# Side-chain swaps in an antibody Fv against the molybdopterin synthase sulfur carrier subunit

The target is the molybdopterin synthase sulfur carrier subunit from Actinomycetes: MTRVSDKVTIQVRYFAGARAAAGIQEENIALPAGATVADAARAVSERHGEKLSGVLTACSFLLDGIAVRSPATRLSDGTQLDVLPPFAGG

The starting Fv, numbered sequentially along each chain: VH: EVQLVQSGAEVKKPGASVKVSCKASGYNFAMSHIHWVRQAPGQGLEWIGGINVFLGFAFYRRKFQGRVTMTADTSTSTVYMELSSLRSEDTAVYYCARLAEGGLYFDYWGQGTLVTVSS VL: DVQVTQSPSSLSASVGDRVTITCRSSESLLDEEGYNFLSWYLHKPGKAPQLLIYEASNRASGVPDRFSGSGSGTDFTLTISSLQPEDFATYYCQQFRGYPTTFGQGTKVEIK

This is the structural model for those sequences.
């Protein structure tokens, strides 16, 4: 029987102003299978309200330490998503 | 080389809507963040909201929530701001501005679009 | 919301004068990495605002060296060391430590 999972779980880490806005350094988020980076961003925005939603208008993302270049990038179970507001030195 | 070119002035009646465009060039638009700022006559600068073009995600100042929509069209490198249910106090110059790639400040601005709301 | 307040609201000055404008924030704009989320803009009627200073003290590209920014935390200063004819304008500080991002009320620099 091929495994059928309706969910993927990712670790989300918040940096700098995103950490302050979320009020937490990291958390696990469960998302439907096939979910993308954009879906994760929406999920954390809904979870953490206006403070994080505002910051997300300026954020970029790493997926397992690699810059995300497409919001349609699919998430794998157990992957790490870093939420990065702008820094000097980049 | 970075340029933000906005659509022309608009005259509207109360209750109407206006849609202002901001066409970007000279940089990677798809990875950018565009914000909107207005200045009413005799007033300072007021932030309206912003759109993360990469995510297709917008966030608005609370006073505009429900009346403003920001969208992006990557095929034309253009951001739109639509403001509905216009009132006379919405008379202002509307600016689009690019969020800098390395920080939280606006490094390039459009030339502004005057929107006049009058009976 | 984080508020920023400029002083003075307006001033009159002559070409060649040293001008200082202050910006005070209701909350610290300094983050854990040592960055101050405070910028300064110049704005003339009929023109787009122009970035002068970012992160409190860094001059934006193409901005003359007579413009300098200083300060940290809650207190910031824009200095124009020798005012030129093109510098008569309204100046705004902006905080982007918190959402909504907010601007000071502006300081109008007028010819004496």
């Amino acid at each position: 029987m091929t495994r059928v999972s309706d969910k993927v779980t990712i670790q989300v880490r918040y940096f700098a102003g995103a950490r302050a806005a979320a009020g937490i350094q990291e958390e696990n988020i469960a998302l439907p299978a096939g979910a993308t980076v954009a879906d994760a961003a929406r999920a954390v925005s809904e979870r953490h309200g206006e403070k994080l939603s505002g910051v997300l208008t300026a954020c970029s993302f790493l997926l397992d330490g690699i810059a995300v270049r497409s919001p349609a990038t699919r998430l794998s179970d157990g992957t790490q998503l870093d939420v990065l507001p702008p820094f000097a030195g980049g | 080389e970075v340029q933000l070119v906005q659509s022309g002035a608009e005259v509207k009646k109360p209750g109407a809507s206006v849609k202002v465009s901001c066409k970007a060039s000279g940089y990677n638009f798809a990875m950018s963040h565009i914000h909107w700022v207005r200045q009413a006559p005799g007033q300072g600068l007021e932030w309206i909201g912003g759109i993360n073009v990469f995510l297709g995600f917008a966030f608005y100042r609370r006073k505009f929530q429900g009346r403003v929509t920001m969208t992006a069209d990557t095929s034309t490198s253009t951001v739109y701001m639509e403001l509905s249910s216009l009132r006379s106090e919405d008379t202002a110059v509307y600016y689009c501005a690019r969020l800098a790639e390395g920080g939280l400040y606006f490094d390039y601005w459009g030339q502004g679009t005057l929107v006049t709301v009058s009976s | 919301d984080v508020q920023v307040t400029q002083s003075p609201s307006s001033l009159s000055a002559s070409v060649g004068d040293r001008v200082t404008i202050t910006c005070r924030s209701s909350e610290s704009l300094l983050d854990e990495e040592g960055y101050n989320f405070l910028s300064w803009y110049l704005h003339k009627p009929g023109k787009a605002p122009q970035l002068l200073i970012y992160e409190a003290s860094n001059r934006a590209s193409g901005v003359p060296d007579r413009f300098s920014g200083s300060g940290s935390g809650t207190d910031f200063t824009l200095t124009i060391s020798s005012l030129q004819p093109e510098d008569f304008a309204t100046y705004y500080c902006q905080q982007f430590r918190g959402y909504p991002t907010t601007f000071g009320q502006g300081t109008k620099v007028e010819i004496k």

All structures here are modeled, so every effect on binding is a prediction rather than a measurement.

## The loops facing target Phe87 and Val68

Swap in light-chain p.Asp31Asn + p.Phe37Leu and the Fv ends up a stronger predicted binder. Neither original CDR-L1 residue makes a lasting contact with the target. Now Leu37 rests against target Phe87 and Asn31 grazes it. Heavy-chain Leu104 also meets that ring, as does light-chain Tyr35, which leaves target Ala88, while heavy-chain Phe57 picks up target Thr57. A hydrophobic cluster around Phe87 plausibly explains the gain, though neither swap is tested alone. Both carry forward.

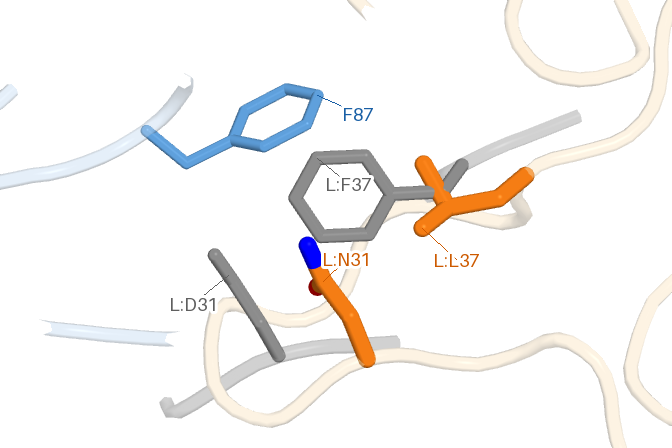
Light-chain p.Asp31Asn + p.Phe37Leu beside target Phe87, with old side chains gray, new ones orange and the target blue. In every panel, a dashed line is a polar contact in that particular model; some don't hold up in repeat predictions, and the text doesn't count them.

Versus the best design so far, heavy-chain p.Met31Trp + p.Gly102Ile is predicted to bind worse. In CDR-H1, Trp31 lies against target Val68 and Arg69, which methionine only brushes. In CDR-H3, Ile102 keeps glycine's faint contact with target Pro86 but loses the one with Phe87. Either bulky residue may strain its loop, so added contact need not mean a better fit.

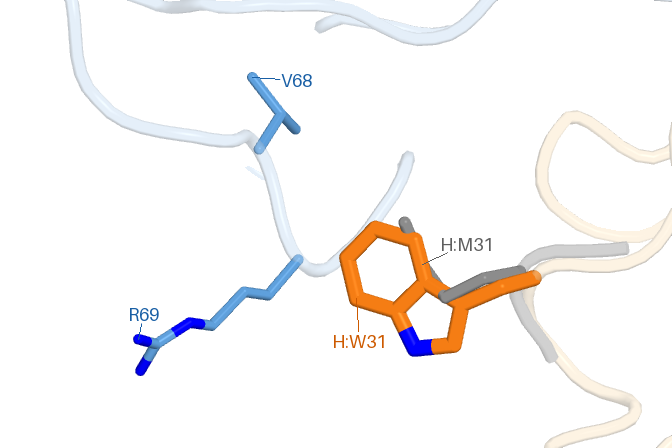
Heavy-chain p.Met31Trp with target Val68 and Arg69.

## The center, around target Leu56 to Cys59

The predicted outcome of heavy-chain p.Asn52Ser + p.Phe57Ser is a loss of binding. In CDR-H2, Asn52 hydrogen-bonds to the backbone of target Leu56 and Cys59, and Phe57 covers target Ser45, Ser53, Leu56 and Thr57. Ser52 only skims the surface, and Ser57 finds no stable partner. Serine is probably too short for one or both jobs, and new hydrogen bonds from heavy-chain His33 and the heavy-chain Leu55 backbone do not compensate.

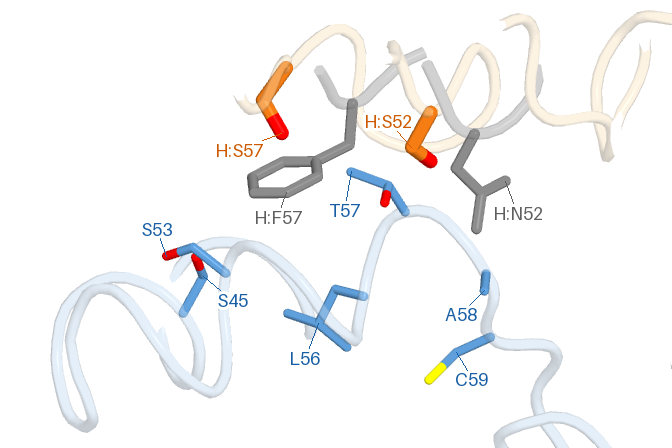
Heavy-chain p.Asn52Ser + p.Phe57Ser with target Ser45, Ser53 and Leu56 through Cys59.

Heavy-chain p.Leu99Phe is strongly unfavorable for modeled binding. This CDR-H3 position sits against target Ala58 with either side chain, but heavy-chain Leu104 and light-chain Tyr35 and Leu37 all let go of target Phe87. The light chain instead contacts target Ala88 and Gly89. The larger ring seems to upset the seating of the target's C-terminal tail.

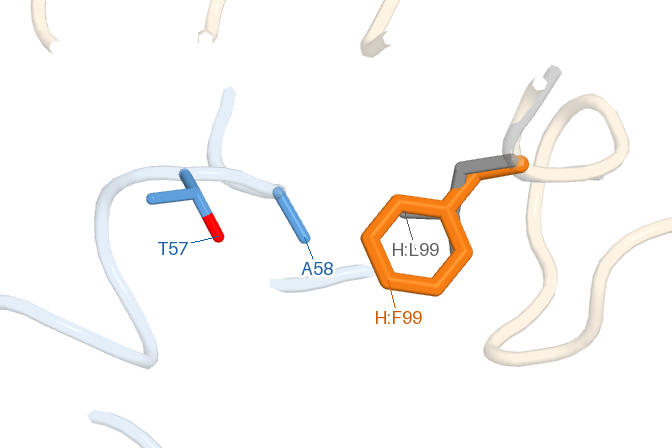
Heavy-chain p.Leu99Phe with target Thr57 and Ala58.

## CDR-L1 beside the target's tail

Against the target, the light-chain p.Glu33Met mutant is predicted to perform far worse than the best design so far. Both side chains lean on target Phe87, so the contacts do not explain the drop. The lost negative charge may matter, but that is an inference.

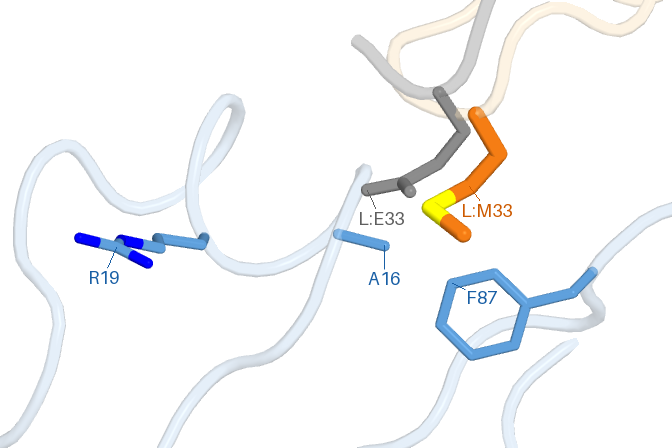
Light-chain p.Glu33Met with target Ala16, Arg19 and Phe87.

## CDR-H2 against the target's helices

The heavy-chain p.Leu55Met swap compromises predicted affinity. Leu55 nestles against target Ala41, on a helix, and Phe61, on a strand. Methionine keeps both and adds target Ala38. It suits this nonpolar patch chemically, but its longer, flexible chain may cost more to hold in place.

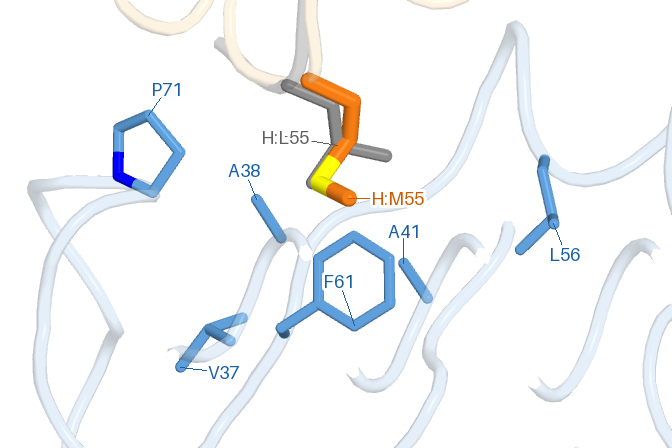
Heavy-chain p.Leu55Met with target Ala38, Ala41 and Phe61.

Swap in heavy-chain p.His33Asn + p.Leu55Val and the Fv is expected to bind much like the best design so far. Asn33 retains histidine's contacts with target Thr57 and Ala58 but loses its hydrogen bond to the target Cys59 backbone. Val55 adds target Ala38 to leucine's partners. The swaps could each be neutral or could cancel, and the pair is not kept.

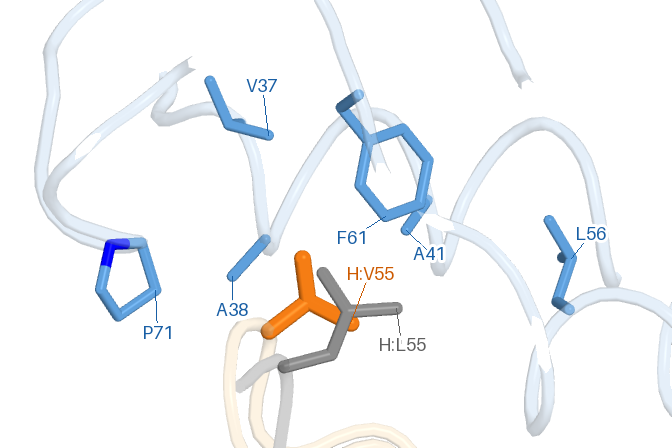
Heavy-chain p.Leu55Val with target Ala38, Ala41 and Phe61.

Compared with the best design so far, heavy-chain p.Leu55Trp binds far worse in the model. Tryptophan extends leucine's footprint to target Ala38 and Pro71, while heavy-chain Leu104 and light-chain Leu37 and Glu55 lose target Phe87. An oversized side chain here may shift the target enough to loosen its tail.

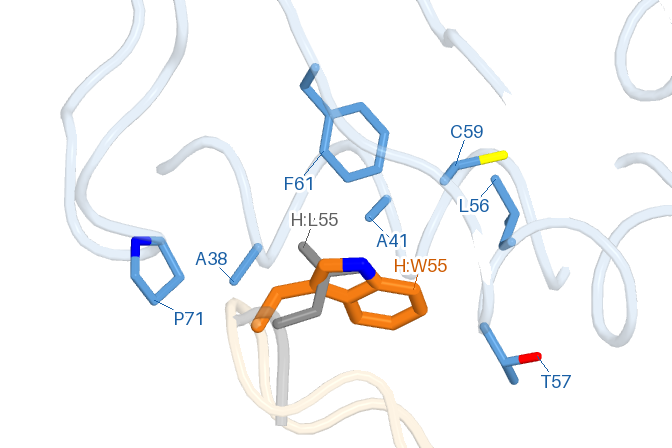
Heavy-chain p.Leu55Trp with target Ala38, Ala41, Phe61 and Pro71.

The computed outcome of heavy-chain p.Phe57Leu + light-chain p.Gly98Ser is weaker binding. Leu57 leaves phenylalanine's partners for target Ala41 and Arg42. Light-chain position 98, in CDR-L3, has no persistent target contact before or after. The cost could come from the relocated packing or from an indirect effect of serine on its loop.

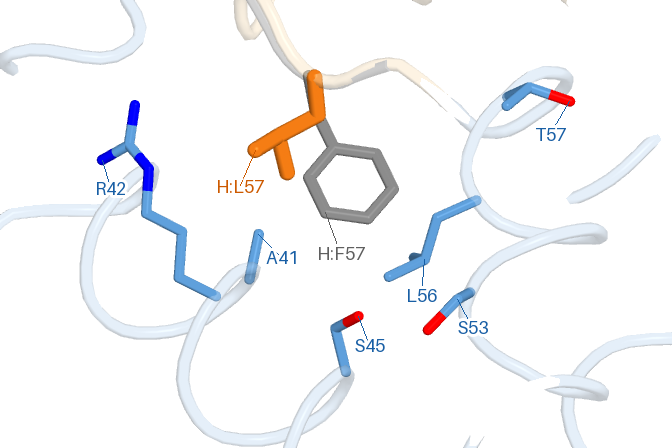
Heavy-chain p.Phe57Leu with target Ala41, Arg42, Ser45, Ser53, Leu56 and Thr57.

## CDR-H3 and the target's tail

Heavy-chain p.Gly103Tyr is unfavorable for predicted binding. Glycine lightly touches target Pro86 and Phe87, whereas tyrosine lies along target Gly89 and Gly90 and hydrogen-bonds to the Gly89 backbone. Light-chain Tyr35 and Glu55 also gain contacts near the tail's tip, but target Phe87 loses heavy-chain Leu104 and light-chain Tyr35 and Leu37. Holding the flexible tip appears to be a poor trade for enclosing the aromatic ring.

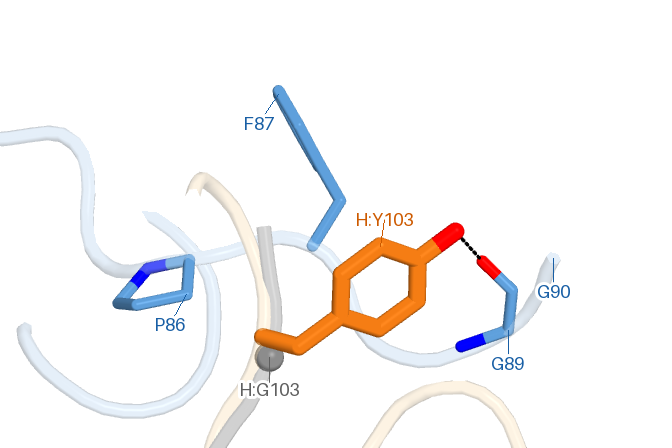
Heavy-chain p.Gly103Tyr with target Pro86, Phe87, Gly89 and Gly90.

## Along CDR-H2, from position 52 to 59

The heavy-chain p.Leu55Val mutant is predicted to perform better than the best design so far. Valine keeps target Ala41 and Phe61 and adds Ala38. Methionine and tryptophan reach Ala38 too, so the advantage more likely lies in valine's compact, branched shape. This result also suggests that heavy-chain p.His33Asn cancels the benefit in the earlier pair, perhaps through its lost hydrogen bond. Val55 carries forward.

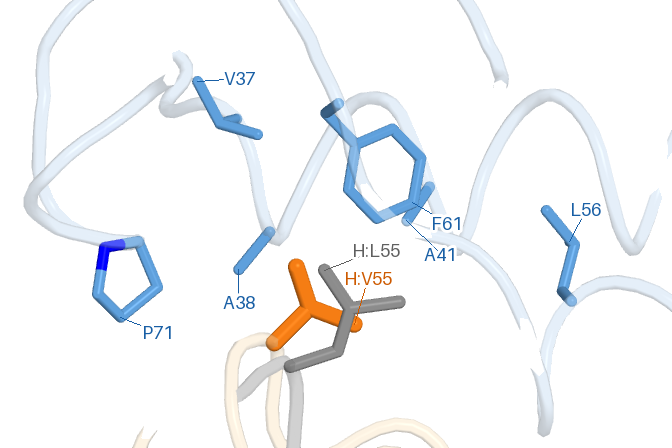
Heavy-chain p.Leu55Val among target Val37, Ala38, Ala41 and Phe61.

The heavy-chain p.Asn52Met + p.Phe57Leu pair lowers predicted affinity. Met52 touches target Leu56 and Phe61 but cannot reproduce asparagine's hydrogen bonds to the backbone, and Leu57 retains only target Ser45 and Leu56. Among other shifts, heavy-chain Val55 loses target Phe61, while heavy-chain Met31 gains target Val68 to Ser70. Nonpolar contact may be a poor substitute for satisfying the target's backbone, although the swaps cannot be separated.

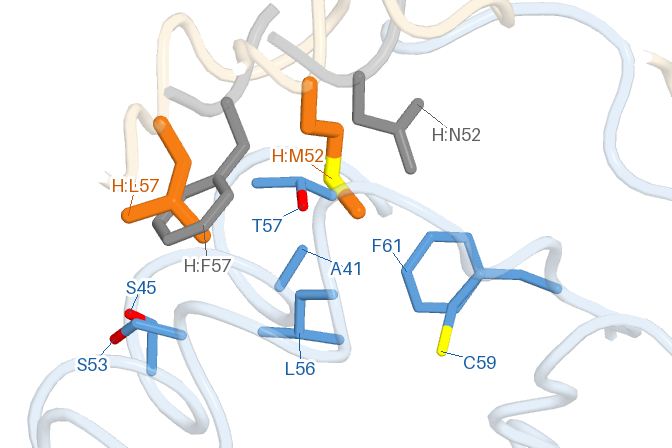
Heavy-chain p.Asn52Met + p.Phe57Leu with target Ser45, Leu56, Cys59 and Phe61.

Swap in heavy-chain p.Phe59Leu + light-chain p.Tyr35Phe and the Fv becomes a much weaker predicted binder. Phe59 spans target Glu50, Ser53 and Gly54 along a helix, whereas leucine keeps only Ser53 and adds Thr57. Light-chain Phe35 still meets target Phe87 but lacks the hydroxyl. Heavy-chain Val55 also loses target Ala41, and light-chain Tyr99 loses target Val55. Poorer coverage of the helix is one possible cause, and the missing hydroxyl is another.

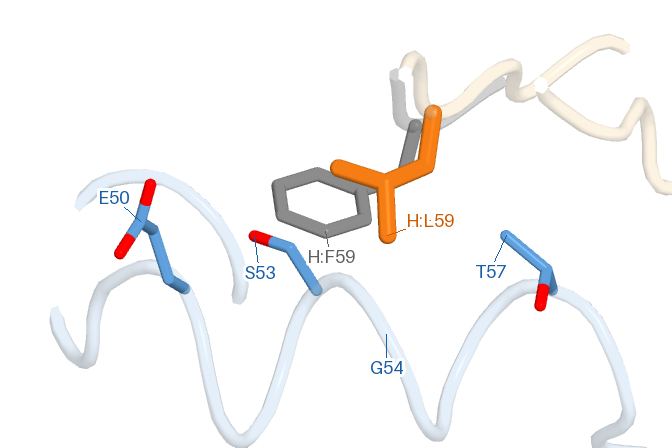
Heavy-chain p.Phe59Leu with target Glu50, Ser53, Gly54 and Thr57.

Relative to the best design so far, heavy-chain p.Phe59Met is expected to bind worse. Methionine stays on target Ser53 and Gly54 but gives up Glu50. This single swap suggests that a flat ring covers the helix face better than a flexible chain does.

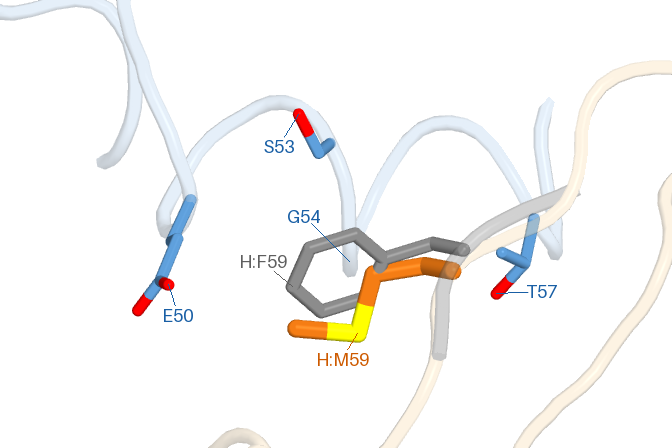
Heavy-chain p.Phe59Met with target Glu50, Ser53, Gly54 and Thr57.

The predicted outcome of heavy-chain p.Phe57Leu + p.Phe59His is a large gain in binding. His59 preserves the ring's contacts with target Glu50, Ser53 and Gly54 and adds a hydrogen bond to Ser53. Leu57 moves onto target Ala41 and Arg42. A polar ring suits this polar surface, and the earlier mutants containing Leu57 fare worse, so histidine is the likelier contributor. Neither swap is isolated, however, and they may cooperate. Both carry forward.

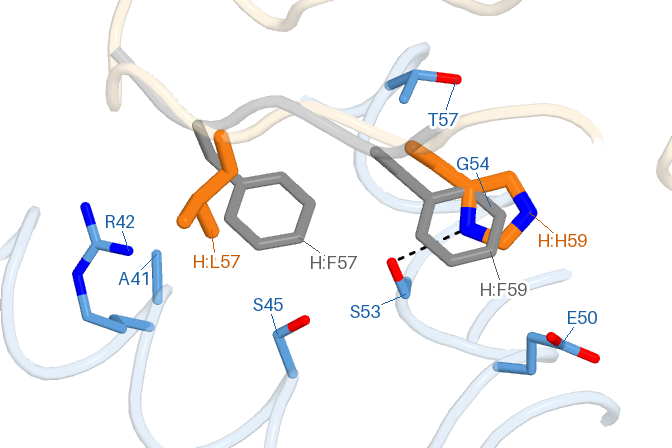
Heavy-chain p.Phe57Leu + p.Phe59His with target Ala41, Arg42, Glu50, Ser53 and Gly54.

Heavy-chain p.Phe54Met is about neutral for modeled binding. Like phenylalanine, methionine follows the target loop from Val68 to Pro71. It loses target Phe61, while heavy-chain Val55 gains target Val37. Hydrophobic bulk may matter more here than aromaticity, and Phe54 stays.

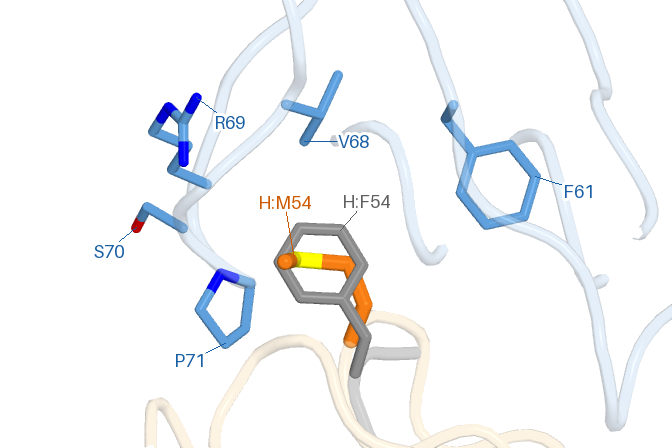
Heavy-chain p.Phe54Met with target Phe61 and Val68 through Pro71.

Against the target, the heavy-chain p.Asn52Ile + p.Gly102Val mutant is computed to perform far worse than the best design so far. Ile52 trades hydrogen bonds to the target backbone for packing against target Leu56 and Thr57. Val102 presses on target Phe87 and Ala88, where glycine hardly meets the tail. New hydrogen bonds form elsewhere, but heavy-chain Val55 and Leu57 and light-chain Glu55 all lose packing. Covering backbone polar groups without a partner is plausibly costly, though Val102 may share the blame.

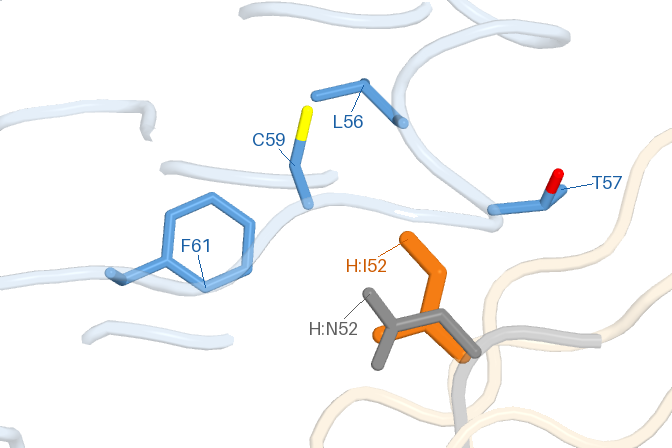
Heavy-chain p.Asn52Ile with target Leu56, Thr57, Cys59 and Phe61.

The heavy-chain p.His59Phe + light-chain p.Glu33Asp pair compromises predicted affinity. Phe59 covers the same helix residues as histidine but cannot hydrogen-bond to target Ser53. Asp33 keeps both the charge and the contact with target Phe87. This fits a useful role for histidine's hydrogen bond, although the shorter acid may also contribute.

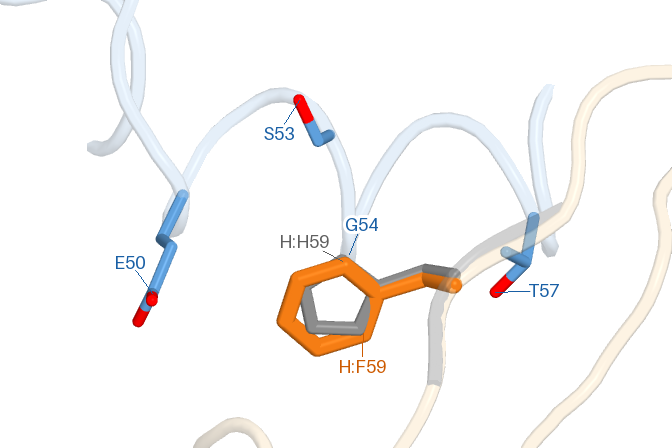
Heavy-chain p.His59Phe with target Glu50, Ser53, Gly54 and Thr57.

## The whole interface

The best design overall combines heavy-chain p.Leu55Val + p.Phe57Leu + p.Phe59His with light-chain p.Asp31Asn + p.Phe37Leu, and is predicted to bind far better than the starting Fv.

Its sequence is: VH: EVQLVQSGAEVKKPGASVKVSCKASGYNFAMSHIHWVRQAPGQGLEWIGGINVFVGLAHYRRKFQGRVTMTADTSTSTVYMELSSLRSEDTAVYYCARLAEGGLYFDYWGQGTLVTVSS VL: DVQVTQSPSSLSASVGDRVTITCRSSESLLNEEGYNLLSWYLHKPGKAPQLLIYEASNRASGVPDRFSGSGSGTDFTLTISSLQPEDFATYYCQQFRGYPTTFGQGTKVEIK

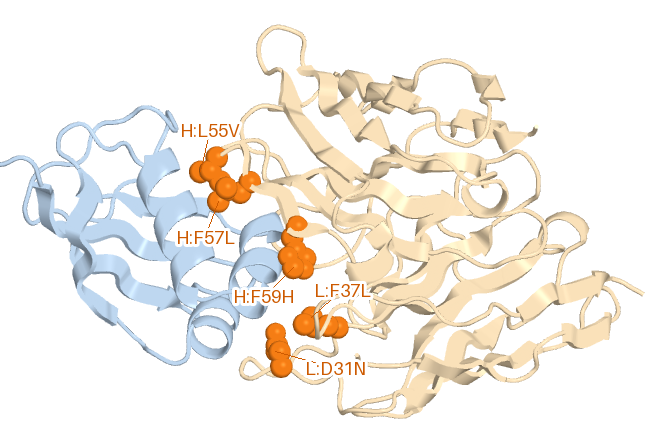
The final complex, with the target pale blue, the binder pale orange and side chains that differ from the start as orange spheres.

At the center, the predictions favor polar side chains that hydrogen-bond to the target backbone: heavy-chain His33 and Asn52, alongside the unvaried heavy-chain His35 and light-chain Tyr99. Every mutant replacing Asn52 fares worse, though each carries a second swap.

Elsewhere in CDR-H2, they favor a sizable hydrophobic residue at heavy-chain 54, compact valine at 55, and leucine at 57 when paired with a hydrogen-bonding ring at 59. Nearby, heavy-chain Arg62 forms a salt bridge with target Glu50. At the tail, they favor enclosing target Phe87 with heavy-chain Leu104 and light-chain Glu33, Tyr35, Leu37 and Glu55.

The predictions argue against extra bulk at heavy-chain 55, 99 and 103, and possibly 102, against losing the ring at heavy-chain 59, and against replacing light-chain Glu33 with methionine. They also disfavor new contacts that come at the expense of the cluster around target Phe87.